The starting design is a 94-residue minibinder set against a ubiquitin-like domain-containing protein from lamiids, a group of flowering plants. The target sequence may be just one domain of that protein.

Target: MAAVARGRKMKIKVESLLSAEFYVEMKETQKVADLLKIIKRMWGDKDDYFCLYHSSAKMQSDKPLFEYNIRDGSVVKVALFVESP

Starting design: EKELIKKAEKLIKALSKLLDEAEKGNKGSPNGDKKILEFYKQNVPDMFDLLQQMKELKKNNPEAKRIYKRLLKLMKQFHKMVRKALKKRKKKKQ

Predicted starting complex, target first:
């Protein structure tokens, strides 16, 4: 539930080796999946799937951003998702 | 510093080899694509870590700056190749 501090917007830098970087304003209580949706809208065609890394940790889509200590100015790295056969 | 540069040079060599093999294998052979995708999956977090570490080292080290630029260029080319291989895999799914 929205403690005001937890609802504070933060500017996240999204970096990719395939596309130009951009910034996103999000609340730390939003989920990694919400960030992935924004990234897919910005860069991907329909068939691209991505995963996210912060400080070498692969981010799980069902977790809130604060789980990974993401703060104003944090950098998230975008990689292509490769599923095992 | 020296250890980090050595790791970056090893990665440059590995990526260059993979890129050369992909270019020479015009057929887009399934074994070649599989090797590329497995390398990417196994090494992505380490590649990002190394690139970030080199990005910091280049601030104080001209040799590291040259190697960082080379590594970044190769990683961008490699990501394009990975994306291409993924699209081919999707087309071949039954």
């Amino acid at each position: 539930m929205a403690a005001v501090a937890r609802g504070r917007k933060m500017k996240i830098k999204v970096e990719s080796l395939l596309s130009a970087e951009f910034y996103v304003e999000m609340k730390e209580t939003q989920k990694v999946a919400d960030l992935l949706k924004i990234i897919k809208r910005m860069w991907g065609d329909k068939d691209d799937y991505f995963c996210l890394y912060h400080s070498s940790a692969k981010m799980q889509s069902d977790k809130p951003l604060f789980e990974y200590n993401i703060r104003d100015g944090s950098v998230v790295k975008v990689a292509l998702f490769v599923e095992s056969p | 510093e020296k250890e980090l540069i050595k790791k970056a040079e090893k990665l440059i060599k590995a990526l260059s080899k993979l890129l050369d093999e992909a270019e020479k294998g015009n057929k887009g052979s399934p074994n070649g694509d599989k090797k590329i995708l497995e390398f990417y999956k196994q090494n992505v977090p380490d590649m990002f870590d190394l690139l970030q570490q080199m990005k910091e080292l280049k601030k104080n080290n001209p040799e590291a700056k040259r190697i960082y630029k080379r590594l970044l260029k190769l990683m961008k080319q490699f990501h394009k190749m990975v994306r291409k291989a993924l699209k081919k895999r999707k087309k071949k799914k039954q």

The binder meets the target with its second and third helices. Helix 2 lies across strand residues, including the target's Y53, K77, A79 and L80. Helix 3 covers the target's L17, L18 and L80 and forms salt bridges with its acidic loop at D45 and D48. Both helices reach the target's V82. All structures and outcomes here are computed predictions, untested by experiment.

What happens when the binder takes K41A and F48A together? K41 lies against the target's V82 and hydrogen bonds to S84, while F48 sits among the target's L17, Y53, K77, V78 and A79. The design is predicted to bind much more weakly, and it has no reliable placement on the target. Alanine probably leaves too much empty space, though the cost cannot be divided between the swaps.

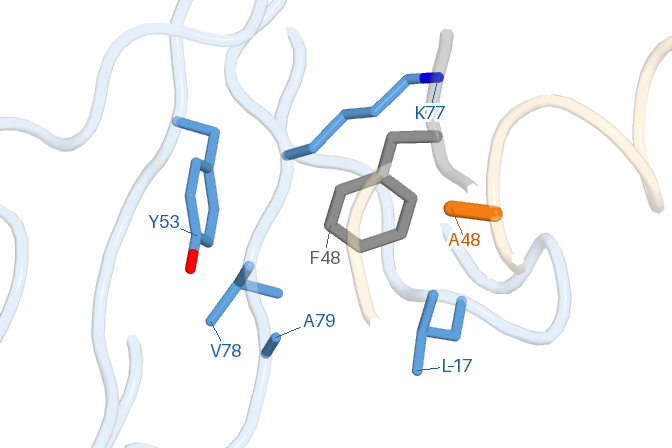
F48A beside the target's L17, Y53, K77, V78 and A79, with the old side chain gray, the new one orange and target residues blue. In every panel, a dashed line is a polar contact in that particular model; the text follows the consensus of the predictions, so the two can differ.

What does L51Y do? The binder's L51, in helix 2, only grazes the target's L17. The swap is computed to be unfavorable. Tyrosine makes fuller contact with L17, but the binder's V82 loses the target's L80, suggesting that the larger ring shifts the fit elsewhere.

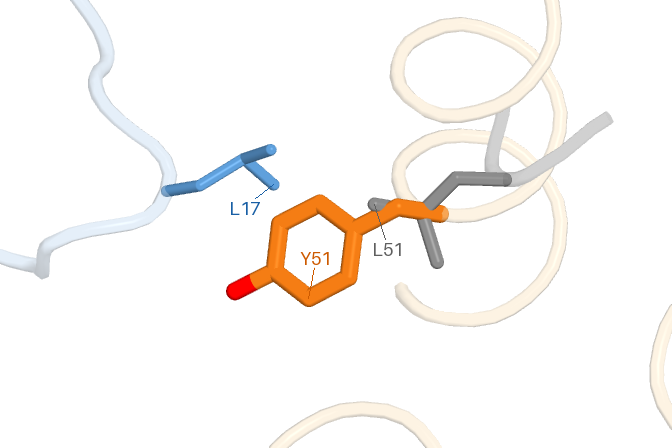
L51Y and the target's L17.

How does M75R fare? In helix 3, the binder's M75 rests on the target's L17. Predicted binding is far weaker, with no dependable bound structure. A charged group is probably a poor neighbor for this nonpolar leucine.

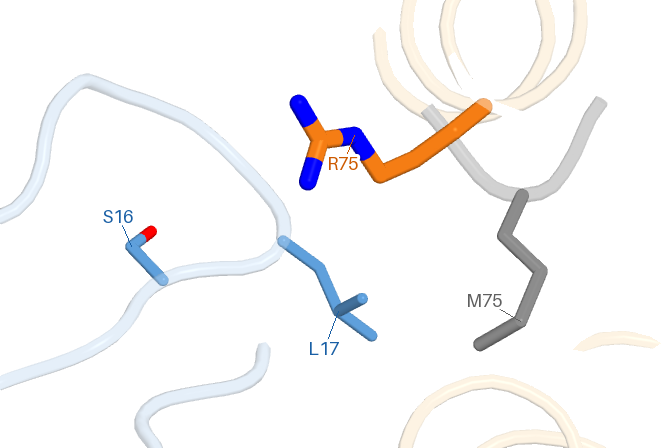
M75R with the target's S16 and L17.

What if L51Y is paired with Q52Y? The binder's L51 and Q52 brush the target's L17 and K77, respectively. This design is predicted to bind more weakly. Each tyrosine settles against its target neighbor, so the contacts do not explain the decline, but L51Y is also unfavorable alone.

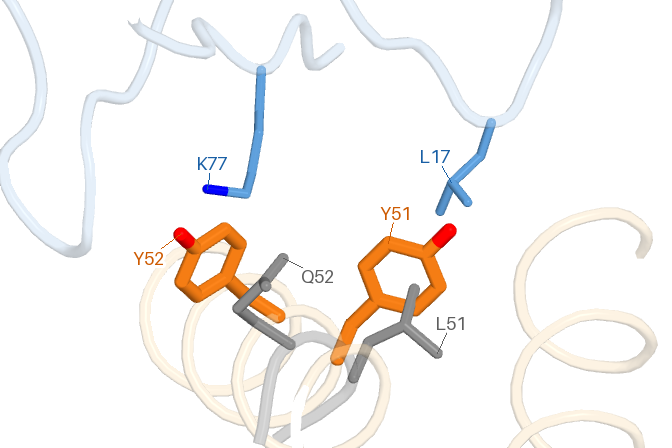
Q52Y and L51Y with the target's L17 and K77.

And K90R, near the end of helix 3? The binder's K90 touches the target's D47 and Y49 and hydrogen bonds to the D47 backbone. The design is predicted to bind more tightly and becomes the working design. Arginine keeps that bond and the Y49 contact, adding a hydrogen bond to the target's F81 backbone and a salt bridge with its E83. Its broad charged tip likely lets it bridge the two loops.

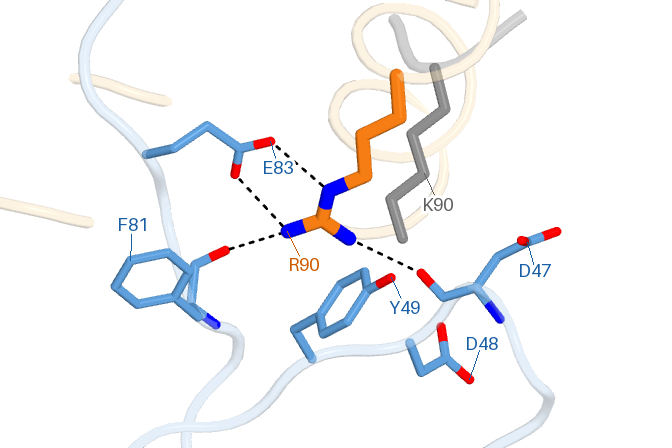
K90R among the target's D47, D48, Y49, F81 and E83.

What comes of adding P45I and K93W? The binder's P45 lies against the target's Y53 and S56, and K93 skims the target's E83. Predicted binding is essentially unchanged, so neither is kept. Isoleucine retains Y53 and tryptophan leans on E83. Elsewhere, the binder's D49 gains a salt bridge with the target's K77 while its Q52 loses a hydrogen bond there, so gains and losses may cancel.

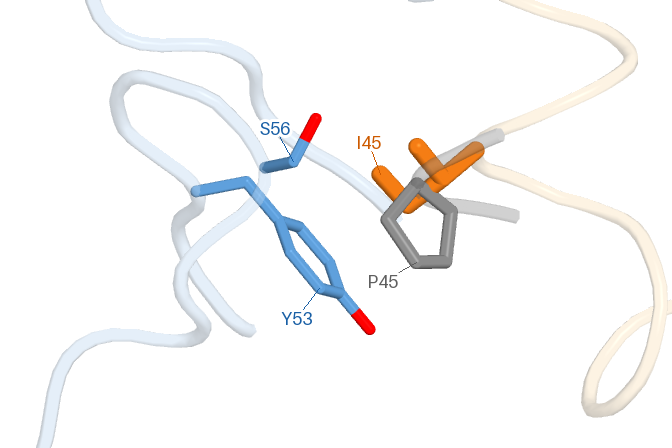
P45I with the target's Y53 and S56.

How do Y40L and F48L work out? The binder's Y40 covers the target's A79, L80 and V82 and hydrogen bonds to the L80 backbone. The binder's F48 contacts the target's L17, K77, V78 and A79. The pair is computed to be strongly unfavorable, leaving the binder's position uncertain. Leucine is smaller than either ring and lacks tyrosine's hydroxyl, so both sites may suffer.

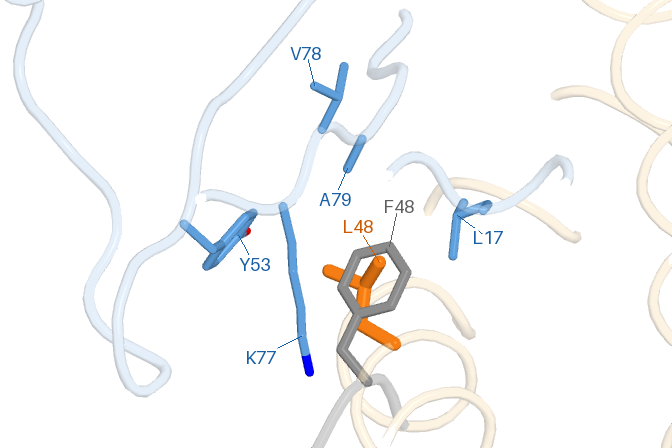
F48L with the target's L17, Y53, K77, V78 and A79.

What is the effect of R89K? The binder's R89 hydrogen bonds to the backbone of the target's E83. The swap is computed to be roughly neutral and is not adopted. Lysine only just reaches E83, and the binder's R83 leaves the target's L80. Neither lost contact seems to count for much in this design.

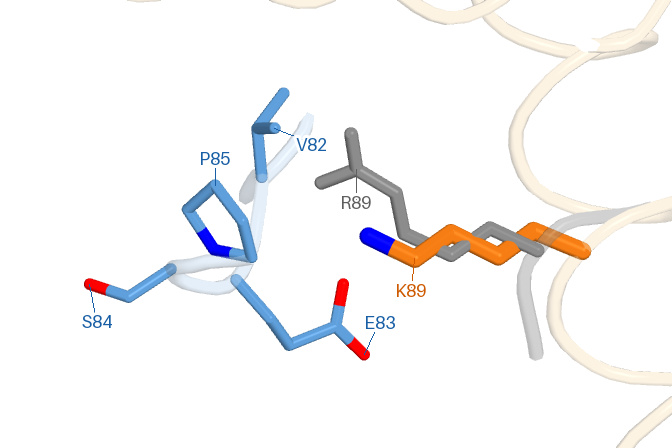
R89K beside the target's V82, E83, S84 and P85.

What about M75V with R89Y? The binder's M75 contacts the target's L17, and R89 bonds to the target's E83 backbone. Binding is predicted to be weaker. Valine still meets L17, but tyrosine gives up the bond for a glancing touch on the target's S84 and P85, and the binder's R90 loses the target's Y49. The shorter valine or the ill-fitting ring could be responsible.

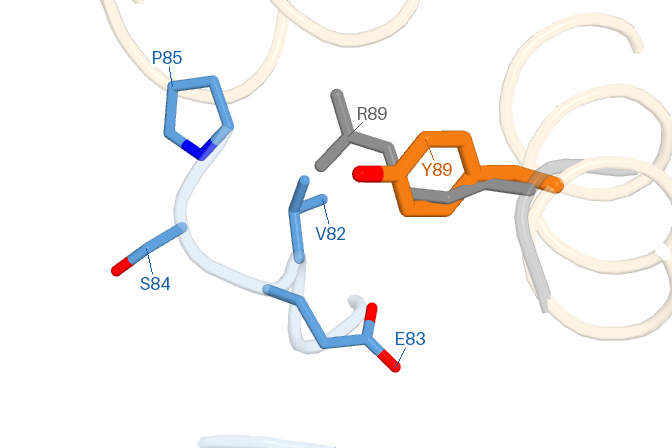
R89Y beside the target's V82, E83, S84 and P85.

How does the interface respond to L86Y? The binder's L86, in helix 3, nestles against the target's L80 and V82. The design is predicted to bind far more weakly, and no trustworthy arrangement emerges. A long ring with a polar tip probably overfills this nonpolar spot.

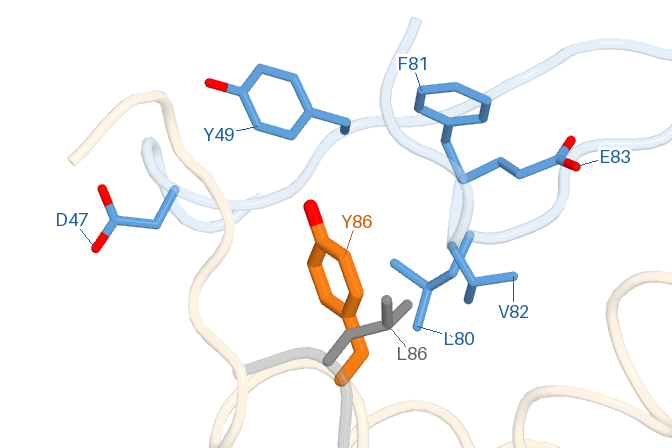
L86Y among the target's D47, Y49, L80, F81, V82 and E83.

What do Y40M and K41Y do together? The binder's Y40 spans the target's A79, L80 and V82 and bonds to the L80 backbone, while K41 meets the target's V82 and S84. They are computed to be very unfavorable. The new tyrosine stretches along the target from V82 to P85 and keeps the S84 hydrogen bond, but methionine holds only V82. Losing the grip on L80 plausibly outweighs the added contact.

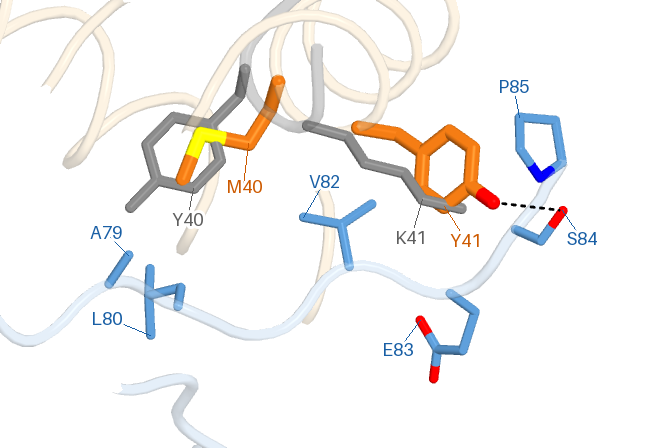
K41Y and Y40M with the target's A79, L80, V82, E83, S84 and P85.

And Y40V alone? This replaces the same binder tyrosine over the target's A79, L80 and V82. Predicted binding is much weaker, and the complex cannot be modelled with confidence. This isolates position 40 and, with the leucine and methionine designs, suggests that the site depends on tyrosine's broad ring, its hydrogen bond, or both.

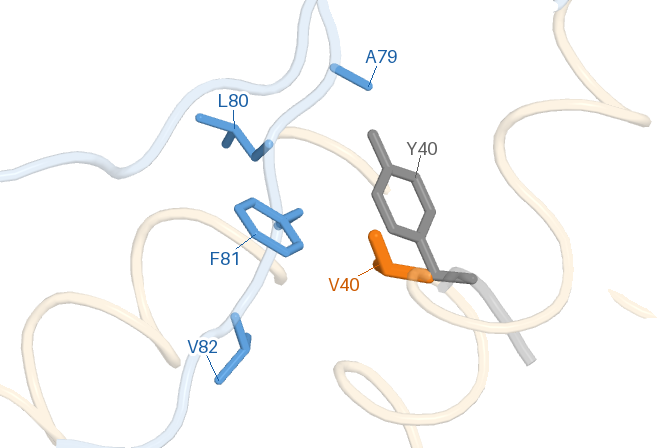
Y40V with the target's A79, L80, F81 and V82.

Where do K41Q and H79I lead? The binder's K41 touches the target's V82 and bonds to S84, and the binder's H79 lies against the target's L17, L18 and L80. The design is predicted to bind more weakly. Glutamine keeps V82 without the hydrogen bond, and isoleucine keeps L17 and L18 without L80. Neither swap can be singled out.

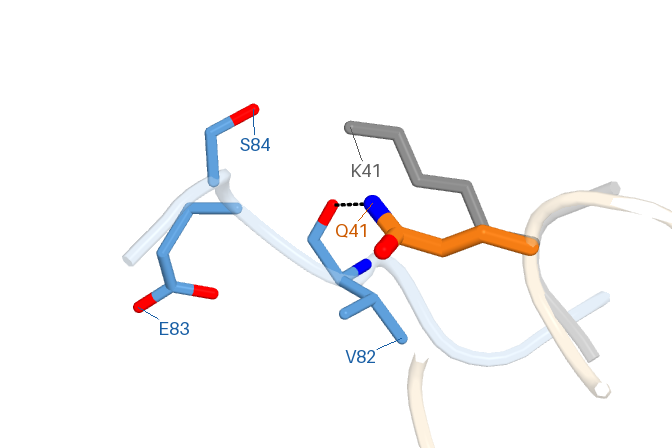
K41Q with the target's V82, E83 and S84.

What happens with P45L and V82T? The binder's P45 sits by the target's Y53 and S56, and the binder's V82 meets the target's L80. The pair is computed to be favorable, and both join the working design. The new side chains keep the same partners. Nearby, the binder's M47 reaches the target's L17 and its D49 forms a salt bridge with the target's K77, though its K41 loses the bond to the target's S84. Removing proline may let helix 2 settle differently, but threonine could also contribute.

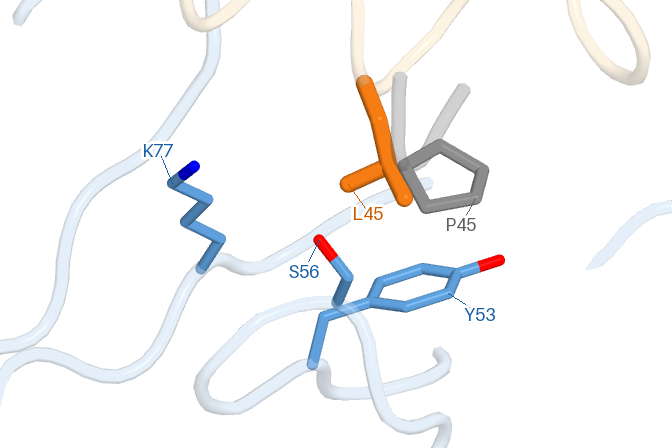
P45L with the target's Y53, S56 and K77.

How about Q52K with P62K? The binder's Q52 is at the edge of the target's E15, and P62 has no lasting contact with the target. Predicted binding stays about level, and both are set aside. K52 forms a salt bridge with E15, while K62 remains uninvolved. An exposed charge pair may gain little over contact with water.

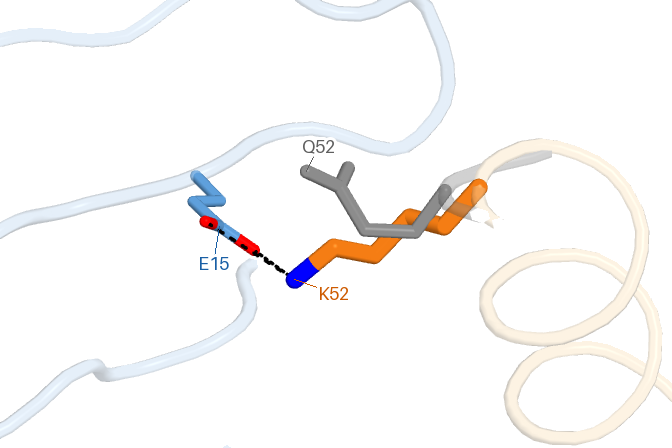
Q52K and the target's E15.

What does F48L do by itself? The binder's F48 now touches the target's E15, S16, L17, K77 and V78. The swap is computed to be unfavorable. Leucine keeps all but V78, while the binder's L51 and T82 slip off the target's L17 and L80, respectively. Its shape may seat the helices less well.

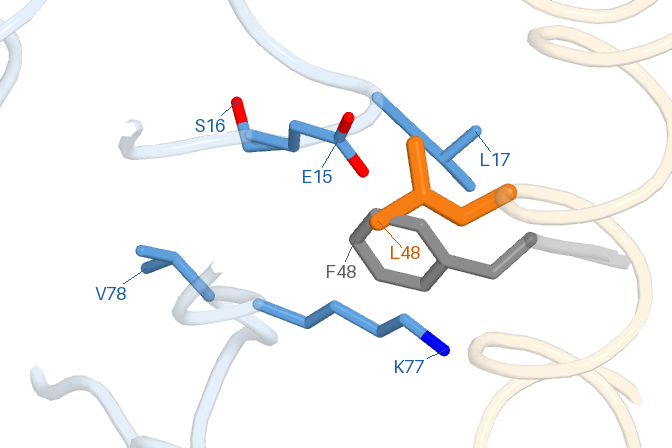
F48L with the target's E15, S16, L17, K77 and V78.

What follows from L86V and R89F? The binder's L86 rests on the target's L80 and V82, while R89 bonds to the target's E83 backbone and lies along S84 and P85. Weaker binding is predicted. Valine loses L80 and scarcely reaches the target's F81 and V82, and phenylalanine keeps only P85. The binder's R90 also loses its bonds to the target's F81 and E83, so this end of helix 3 appears to loosen.

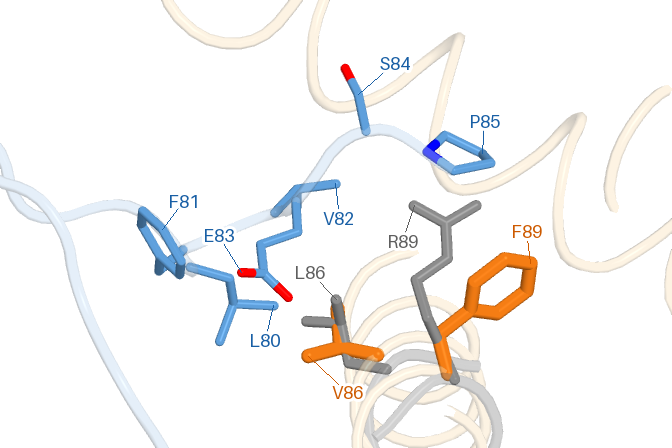
R89F and L86V with the target's L80, F81, V82, E83, S84 and P85.

What if F48I is combined with H79I? The binder's F48 spans the target's E15, S16, L17, K77 and V78, and H79 now meets the target's L18 and L80. This design is predicted to bind more tightly and becomes the working design. I48 keeps all but V78, I79 moves onto L17, and the binder's V44 and L45 gain the target's A79 and K77, respectively. The isoleucines may enclose L17 more snugly, though neither is tested alone. Leucine at 48 touches the same residues, so contacts alone do not explain the gain.

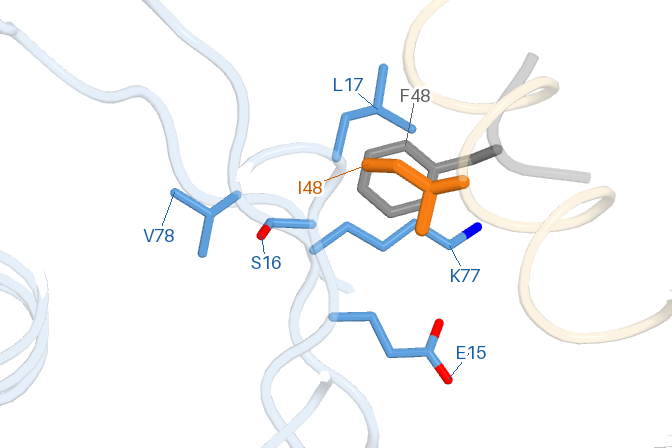
F48I with the target's E15, S16, L17, K77 and V78.

How do L50I and R89K fare? The binder's L50 makes no consistent target contact, while R89 runs along the target's E83, S84 and P85 and bonds to the E83 backbone. The pair is computed to be unfavorable. I50 stays uninvolved, lysine keeps only the bond, and the binder's K93 loses its bond to the target's S84 backbone. Since R89K was neutral earlier, either arginine matters more in this design or isoleucine disturbs helix 2.

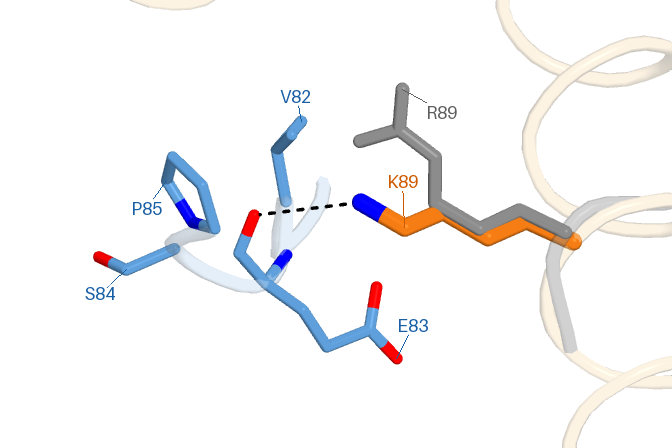
R89K with the target's V82, E83, S84 and P85.

The best design overall carries P45L, F48I, H79I, V82T and K90R. It is predicted to bind far more tightly than the starting design, with a confidently modelled interface.

Final design: EKELIKKAEKLIKALSKLLDEAEKGNKGSPNGDKKILEFYKQNVLDMIDLLQQMKELKKNNPEAKRIYKRLLKLMKQFIKMTRKALKKRRKKKQ

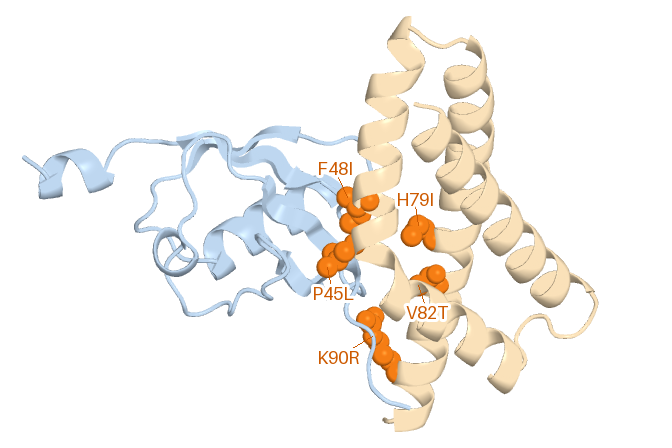
The final complex, with the target pale blue, the binder pale orange and side chains that differ from the start as orange spheres.

What does this target want from a binder? The predictions favor close nonpolar cover over two patches. At the target's A79, L80 and V82, they favor tyrosine at binder position 40, with its backbone hydrogen bond, and leucine at 86. Around the target's L17, they favor methionine at binder position 75 and isoleucines at 48 and 79, taken as a pair. Leucine at 45, over the target's Y53 and K77, is favored together with threonine at 82.

Along the target's acidic loops, the predictions favor arginine at binder position 90, linking D47, F81 and E83, with arginine at 89 the safer choice beside it. They argue against aliphatic replacements at binder position 40, arginine at 75, leucine at 48, and tyrosine at 51 or 86. An added contact or salt bridge does not by itself bring tighter predicted binding.